Side-chain swaps in a minibinder against a Treponema TerB family protein

The surface this binder covered was a mostly helical face of a TerB family tellurite resistance protein from Treponema. One side was rich in acidic residues, with aromatic rings among them, and the other was a long helix presenting threonines, lysines and hydrophobic side chains.

Target sequence: MFLNLLNDEEKSIFLKLAISIIQADGKLEDSEKSFIAEYSREMGIECYTLDEKVDPMPLAEKIGKNSNDSVKRIFLVELLACANADGDFAEYEKSLIHSFVKIFGLSESSLQDSLELLKEYTKISTKLMKFIQEGK

Starting binder, 89 residues: NNSPFSLESFLRHMRIVLWKNFKRMLRFRREKGAGPEDDLEHFSDLDEDMRGYALSIFGLIDEVMAKGVEPSKAFDMVVDDIFDKVRNQ

Predicted complex (target, then binder):
Amino acid sequence: MFLNLLNDEEKSIFLKLAISIIQADGKLEDSEKSFIAEYSREMGIECYTLDEKVDPMPLAEKIGKNSNDSVKRIFLVELLACANADGDFAEYEKSLIHSFVKIFGLSESSLQDSLELLKEYTKISTKLMKFIQEGK
Amino acid sequence: NNSPFSLESFLRHMRIVLWKNFKRMLRFRREKGAGPEDDLEHFSDLDEDMRGYALSIFGLIDEVMAKGVEPSKAFDMVVDDIFDKVRNQ
Repeated sequence: MFLNLLNDEEKSIFLKLAISIIQADGKLEDSEKSFIAEYSREMGIECYTLDEKVDPMPLAEKIGKNSNDSVKRIFLVELLACANADGDFAEYEKSLIHSFVKIFGLSESSLQDSLELLKEYTKISTKLMKFIQEGK
Repeated sequence: NNSPFSLESFLRHMRIVLWKNFKRMLRFRREKGAGPEDDLEHFSDLDEDMRGYALSIFGLIDEVMAKGVEPSKAFDMVVDDIFDKVRNQ
């Protein structure tokens, strides 16, 4: 949704944080590799090999130090969307998201607000998909 | 581009939502010995529109898996077909 508001460094960092969330259980399925390829395509950055493991914490700290609050909120909402926080929100994904929220200096209420906004976005998006498919 | 809407961002969100719920369904069936007939109650916590939509798609994926296709590939085959039809409208 908002990833094209990021600069090139921020886009690269976002992709690596998203990969860390998707890989939180240690496996990367082919369907999950497709998500990463779609993120790269949307942001207009290179699609890297998915076999490399990168420590997300120093990268999150760069965002916390160098980026403004709007960028941090974009990261939060887009990473929550990546984790599908309204569905099967695994303990590893929760732990990573809470670490990122702390590093970004965002509040627990910002996290809860983002979760509620994503729930509403998912409801509207589902209705739109059903509507579009009925007109096929 | 400053547009708040992107078709690919929208379809990506829907794919992620469907995937996580599909994995939840597979885990529930494996751990509880449940079948497709139990899916409705298992997802009673979802919004009614999302539940109906997801279960409809999972029915199509079940048909592909019944032919021996691995679950992740079956998901991609069904969802890619649906999304390609949306893109070509």

All structures and binding changes here were computed, and none was measured at the bench. Each design was built on the best one so far, which I call the template, and compared with it. Swaps are always in the binder, and target residues are labelled as such.

The first design was R12E/R27E, both in helix 1. R12 had rested on target Y39 and formed salt bridges with target E42 and E78, while R27 had paired with target D88. The variant showed a predicted loss in affinity and was dropped. E12 sat near the like charge of target E42, E27 had no steady partner, and binder R15 lost its bridge to target E38. Acids facing an acidic surface were the likely problem, though the two swaps could not be separated.

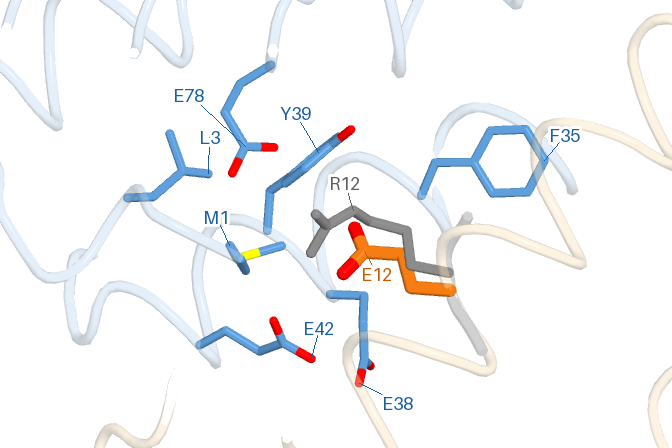
R12E beside target Y39, E42 and E78, with the old side chain gray, the new one orange and target residues blue. Here and below, any dashes link polar atoms that lie close in one sampled model; only those that persist from model to model count as bonds in the text.

M50L changed a helix 3 methionine that had leaned on target T126. When it went into the template, predicted binding improved, and the swap was kept. L50 only grazed target T122 and T126, so the contacts did not explain the gain.

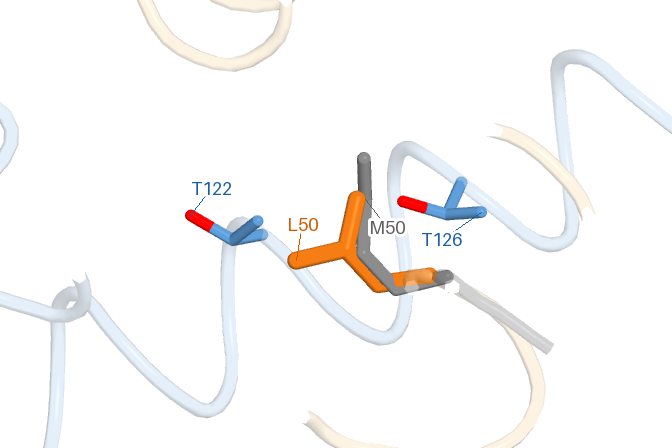
M50L beside target T122 and T126.

The binder was next changed by K20R, at a helix 1 lysine that had touched target N84 and bridged to target E93. No net effect on modelled binding followed, and K20 stayed. Arginine kept both contacts and added target A83, suggesting that either positive side chain could serve.

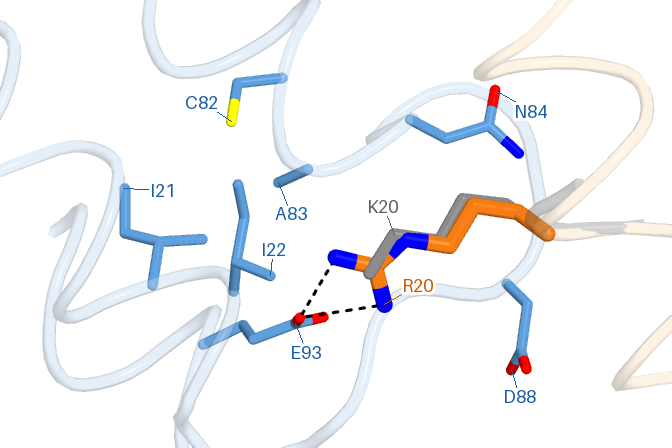
K20R with target A83, N84 and E93.

H13P replaced a helix 1 histidine that had lain against target Y121 and hydrogen bonded to target T122. The prediction was impaired binding, so the template stood. Proline still met target Y121, but the hydrogen bond went, as did one from binder S9 to the backbone of target M1. Proline also lacks a backbone NH and may have disturbed the helix.

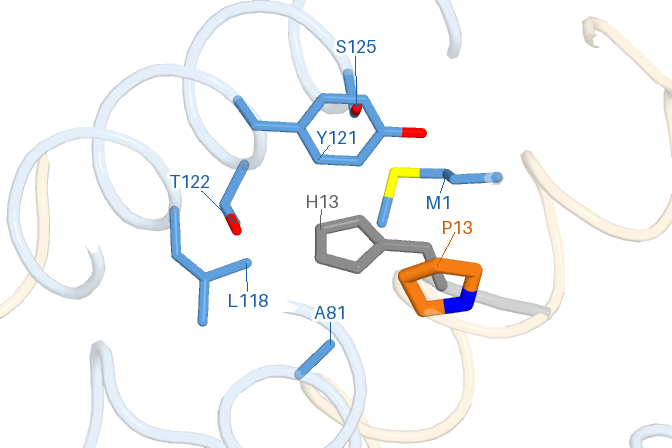
H13P with target M1, Y121 and T122.

In R15L/D49G, the helix 1 arginine had contacted target F35 and bridged to target E38, and the helix 3 aspartate had contacted target K127 and bridged to target K130. Computed affinity was essentially unchanged, and neither swap was kept. L15 still lay on target F35, while G49 merely brushed the target. Both salt bridges seemed dispensable, although a new hydrogen bond from binder R12 to target Y39 may have compensated.

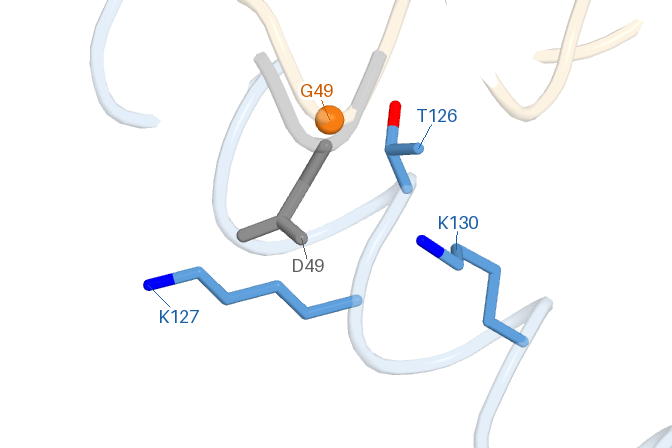
D49G facing target T126, K127 and K130.

S72T/D76S altered two helix 4 residues that had each hydrogen bonded to target S31. With these in the template, predicted binding held steady, and they were not carried forward. Both new side chains made only glancing contact, and binder K23 lost a bridge to target E29. These polar links probably contributed little, as often happens where water competes for them.

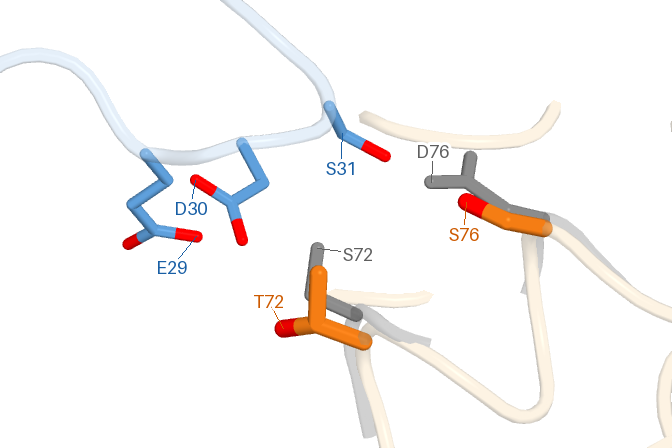
S72T/D76S near target E29, D30 and S31.

M14A/I16V/N21L changed helix 1, where M14 had covered target S125, T126 and M129, I16 had sat among target F35, Y39 and C82, and N21 had skimmed target N84. What followed was weaker modelled binding, and the design was set aside. A14 had no stable contact, V16 kept only target F35, and L21 hardly reached target D86. Lost hydrophobic bulk at 14 and 16 was a plausible cause, but no swap was tested alone.

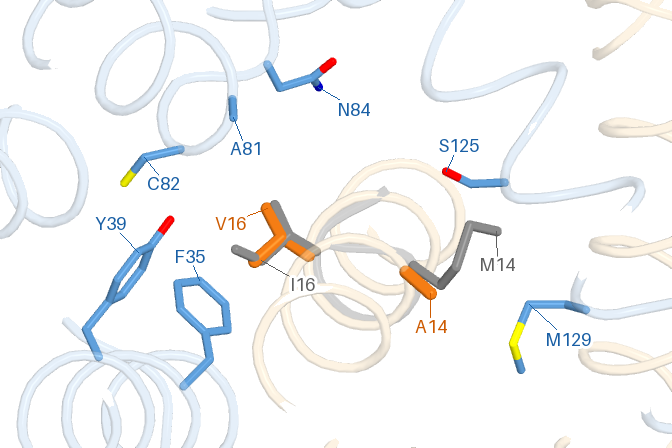
M14A/I16V with target F35, Y39, C82, S125 and M129.

V86Q replaced a helix 4 valine that had nestled against target I132. The calculation gave poorer binding, so valine stayed. Glutamine made only faint contact with target M129, I132 and Q133, and binder K23 lost its bridge to target E29. A flexible polar side chain probably suited this largely nonpolar patch less well.

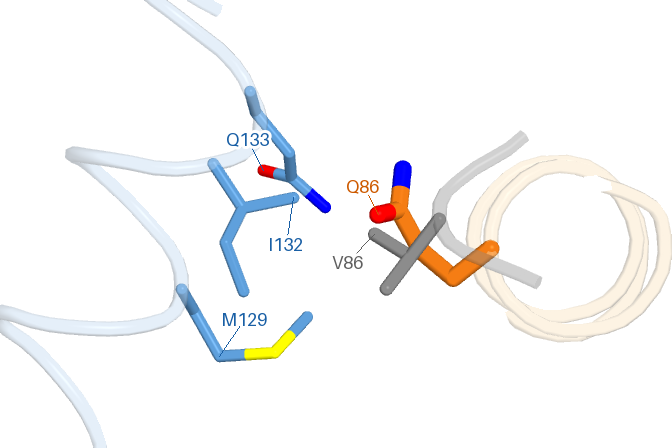
V86Q near target M129, I132 and Q133.

Y53F removed the hydroxyl from a helix 3 tyrosine that had spanned target T126, M129, K130 and Q133 and hydrogen bonded to the last of these. The variant lost predicted affinity and was discarded. The ring kept its other partners but no longer engaged target Q133, which pointed to the hydroxyl and its hydrogen bond as a real contributor in the model.

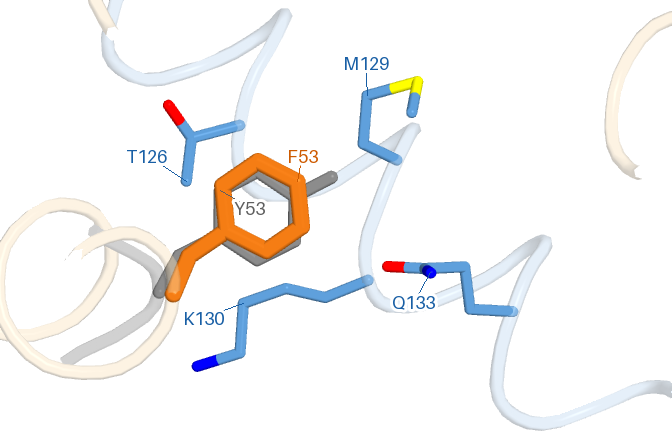
Y53F against target T126, M129, K130 and Q133.

H13W/W19H/R27N involved three helix 1 residues. H13 had engaged target Y121 and T122, W19 had covered target E29, S31, E32 and F35 with a hydrogen bond to E32, and R27 had bridged to target D88. When the swaps were introduced, predicted binding declined sharply, and none was kept. W13 touched target A81, L118 and Y121 without the bond to T122, H19 held only target S31 and F35, and N27 had no steady contact. Binder I16 also came away from target Y39 and C82, so the combination may have changed how the helix sat.

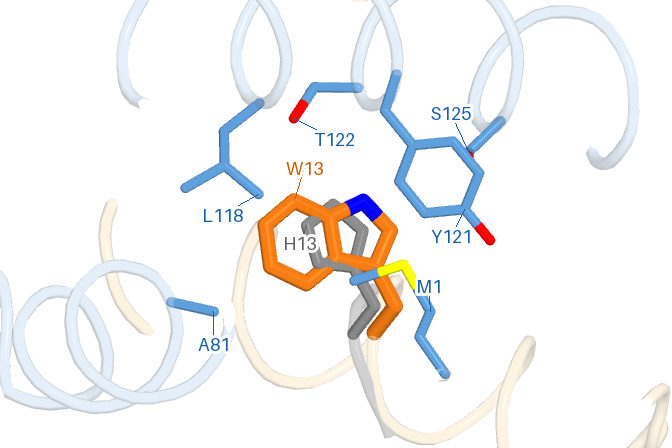
H13W among target A81, L118, Y121 and T122.

The binder was then changed by N2M/R12A/L50Y. N2, in the opening loop, had had no steady partner, R12 had bridged to target E42 and E78, and L50 had grazed target T122 and T126. A large impairment in computed binding followed, and the template stood. M2 stayed free and A12 lost both bridges. Y50 pressed on the two threonines, while binder M14, V17 and D49 each lost a contact. Missing charge at 12, crowding at 50, or both could have been responsible.

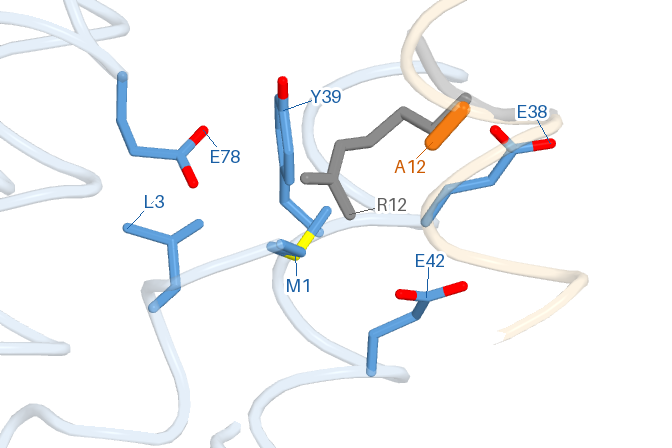
R12A with target E38, Y39, E42 and E78.

F10D put an acid in place of a helix 1 ring that had rested on target S125, L128 and M129. The prediction was essentially unaltered binding, and F10 stayed. Aspartate gave up that packing and hydrogen bonded to target Y121, while binder R12 traded its bridge to target E78 for a hydrogen bond to target Y39. Either the ring mattered little or the new bonds offset its loss.

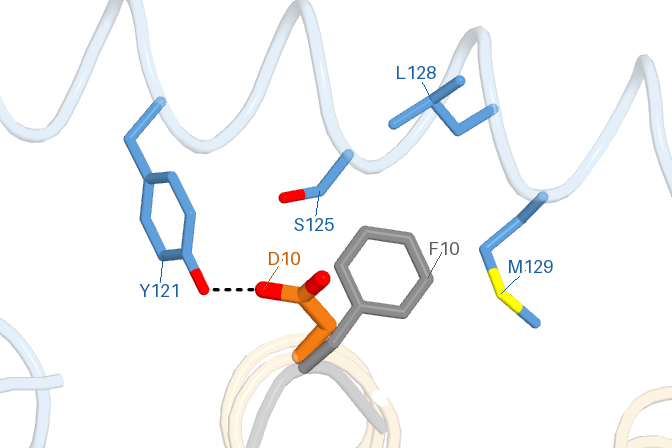
F10D with target Y121, S125, L128 and M129.

In N21Y/Y53D, the asparagine had only skimmed target N84, whereas the tyrosine had stretched from target T126 to Q133. This variant showed a large loss in predicted affinity and was dropped. The binder could not be placed reliably, so there were no new contacts to read. Damage from losing Y53 would agree with Y53F, but N21Y may have contributed.

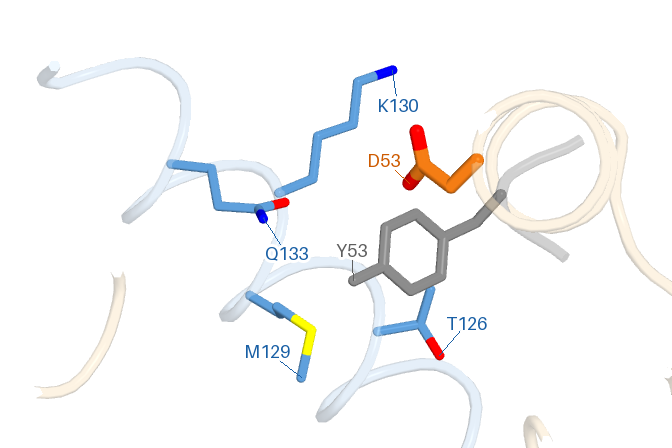
Y53D with target T126, M129, K130 and Q133.

S9V/F10I changed the start of helix 1, where S9 had hydrogen bonded to the backbone of target M1 and F10 had touched target S125, L128 and M129. With the pair introduced, modelled binding improved, and this became the template. V9 lay against target M1, and I10 kept target S125 and M129. Binder F5 now met target L128, and the backbone of binder P4 bonded to target Y121. The pair may have let the opening loop settle onto the target.

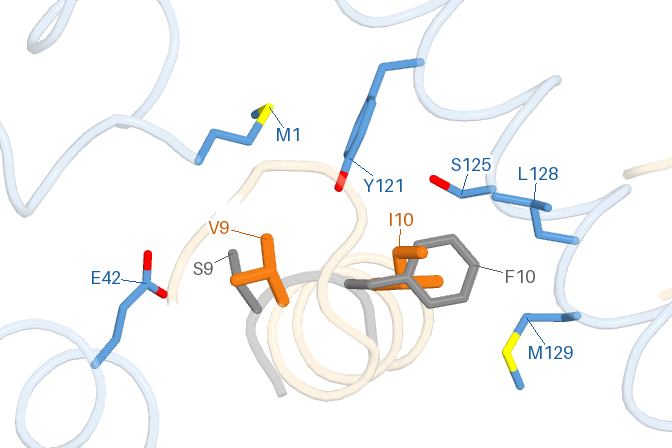
S9V/F10I with target M1, Y121, S125, L128 and M129.

Next came N21L/G52E/S72E. N21 had brushed target N84, G52 in helix 3 had made no steady contact, and S72 had hydrogen bonded to target S31. Enhanced binding was predicted, and all three swaps joined the template. L21 rested on target D86, E52 bridged to target K130, and E72 hydrogen bonded to the backbone of target D30 and S31 despite the acids nearby. Together these apparently outweighed the loss of binder R24 and R27 contacts with target D88, though no single swap could be credited.

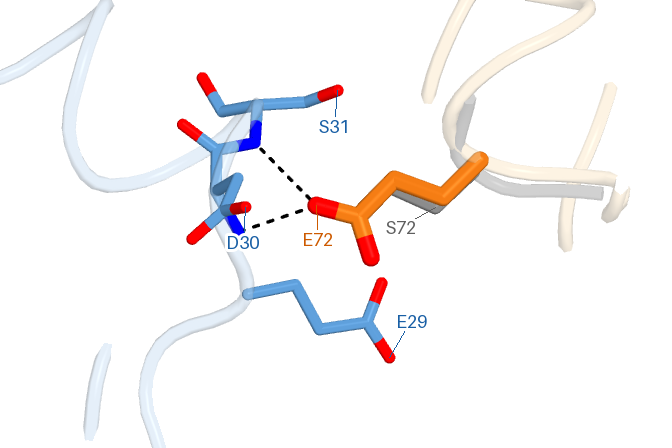
S72E beside target E29, D30 and S31.

E52N removed the charge that had paired with target K130. Computed binding came out about the same, and E52 stayed. Asparagine had no lasting contact, so that salt bridge was probably not the source of the preceding gain. That left L21, E72, or simply the replacement of a glycine in a helix.

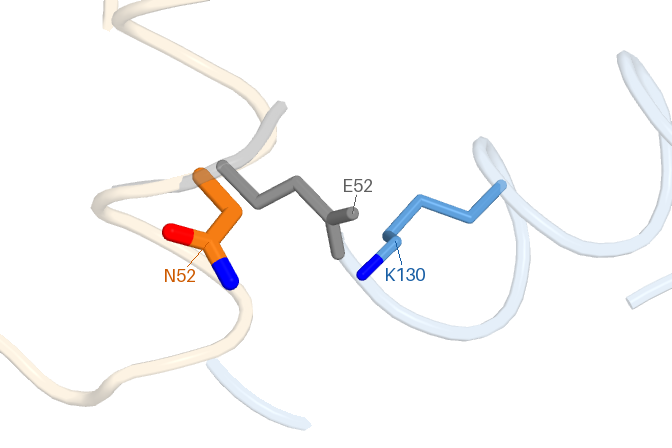
E52N with target K130.

N2R replaced a loop asparagine that, in this template, had touched and hydrogen bonded to target N4. The variant showed no real change in predicted affinity and was not kept. Arginine lay against target E42 without forming a salt bridge, perhaps exchanging one minor contact for another.

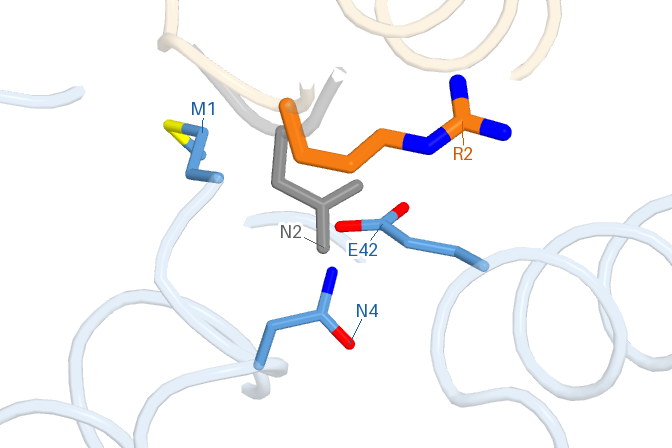
N2R near target M1, N4 and E42.

The best design overall carried S9V/F10I/N21L/M50L/G52E/S72E. It was predicted to bind far better than the start, with a confidently modelled interface.

Its sequence: NNSPFSLEVILRHMRIVLWKLFKRMLRFRREKGAGPEDDLEHFSDLDEDLREYALSIFGLIDEVMAKGVEPEKAFDMVVDDIFDKVRNQ

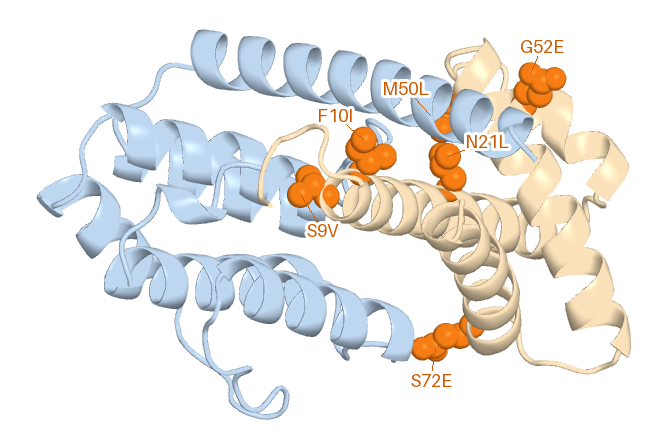
The whole final complex, with the target pale blue, the binder pale orange and side chains that differ from the start as orange spheres.

For this target, the predictions favored an interface carried by binder helix 1. That meant a positive residue at 12 facing target E42 and E78, a histidine at 13 bonding to target T122, and lysine or arginine at 20 near target E93. It also meant sizeable hydrophobic side chains at 14 and 16 and tryptophan at 19, although the evidence for these and for 12 came only from combined swaps. Along the target's long helix, they favored leucine at 50, a tyrosine at 53 whose hydroxyl reached target Q133, and nonpolar valine at 86. Branched hydrophobic residues at 9 and 10 helped as a pair, and L21, E52 and E72 as a group, though the charge at 52 was optional. The things to avoid were proline at 13, a polar residue like glutamine at 86, loss of the hydroxyl at 53 and, less certainly, removing the positive charge at 12 or shrinking the central side chains of helix 1.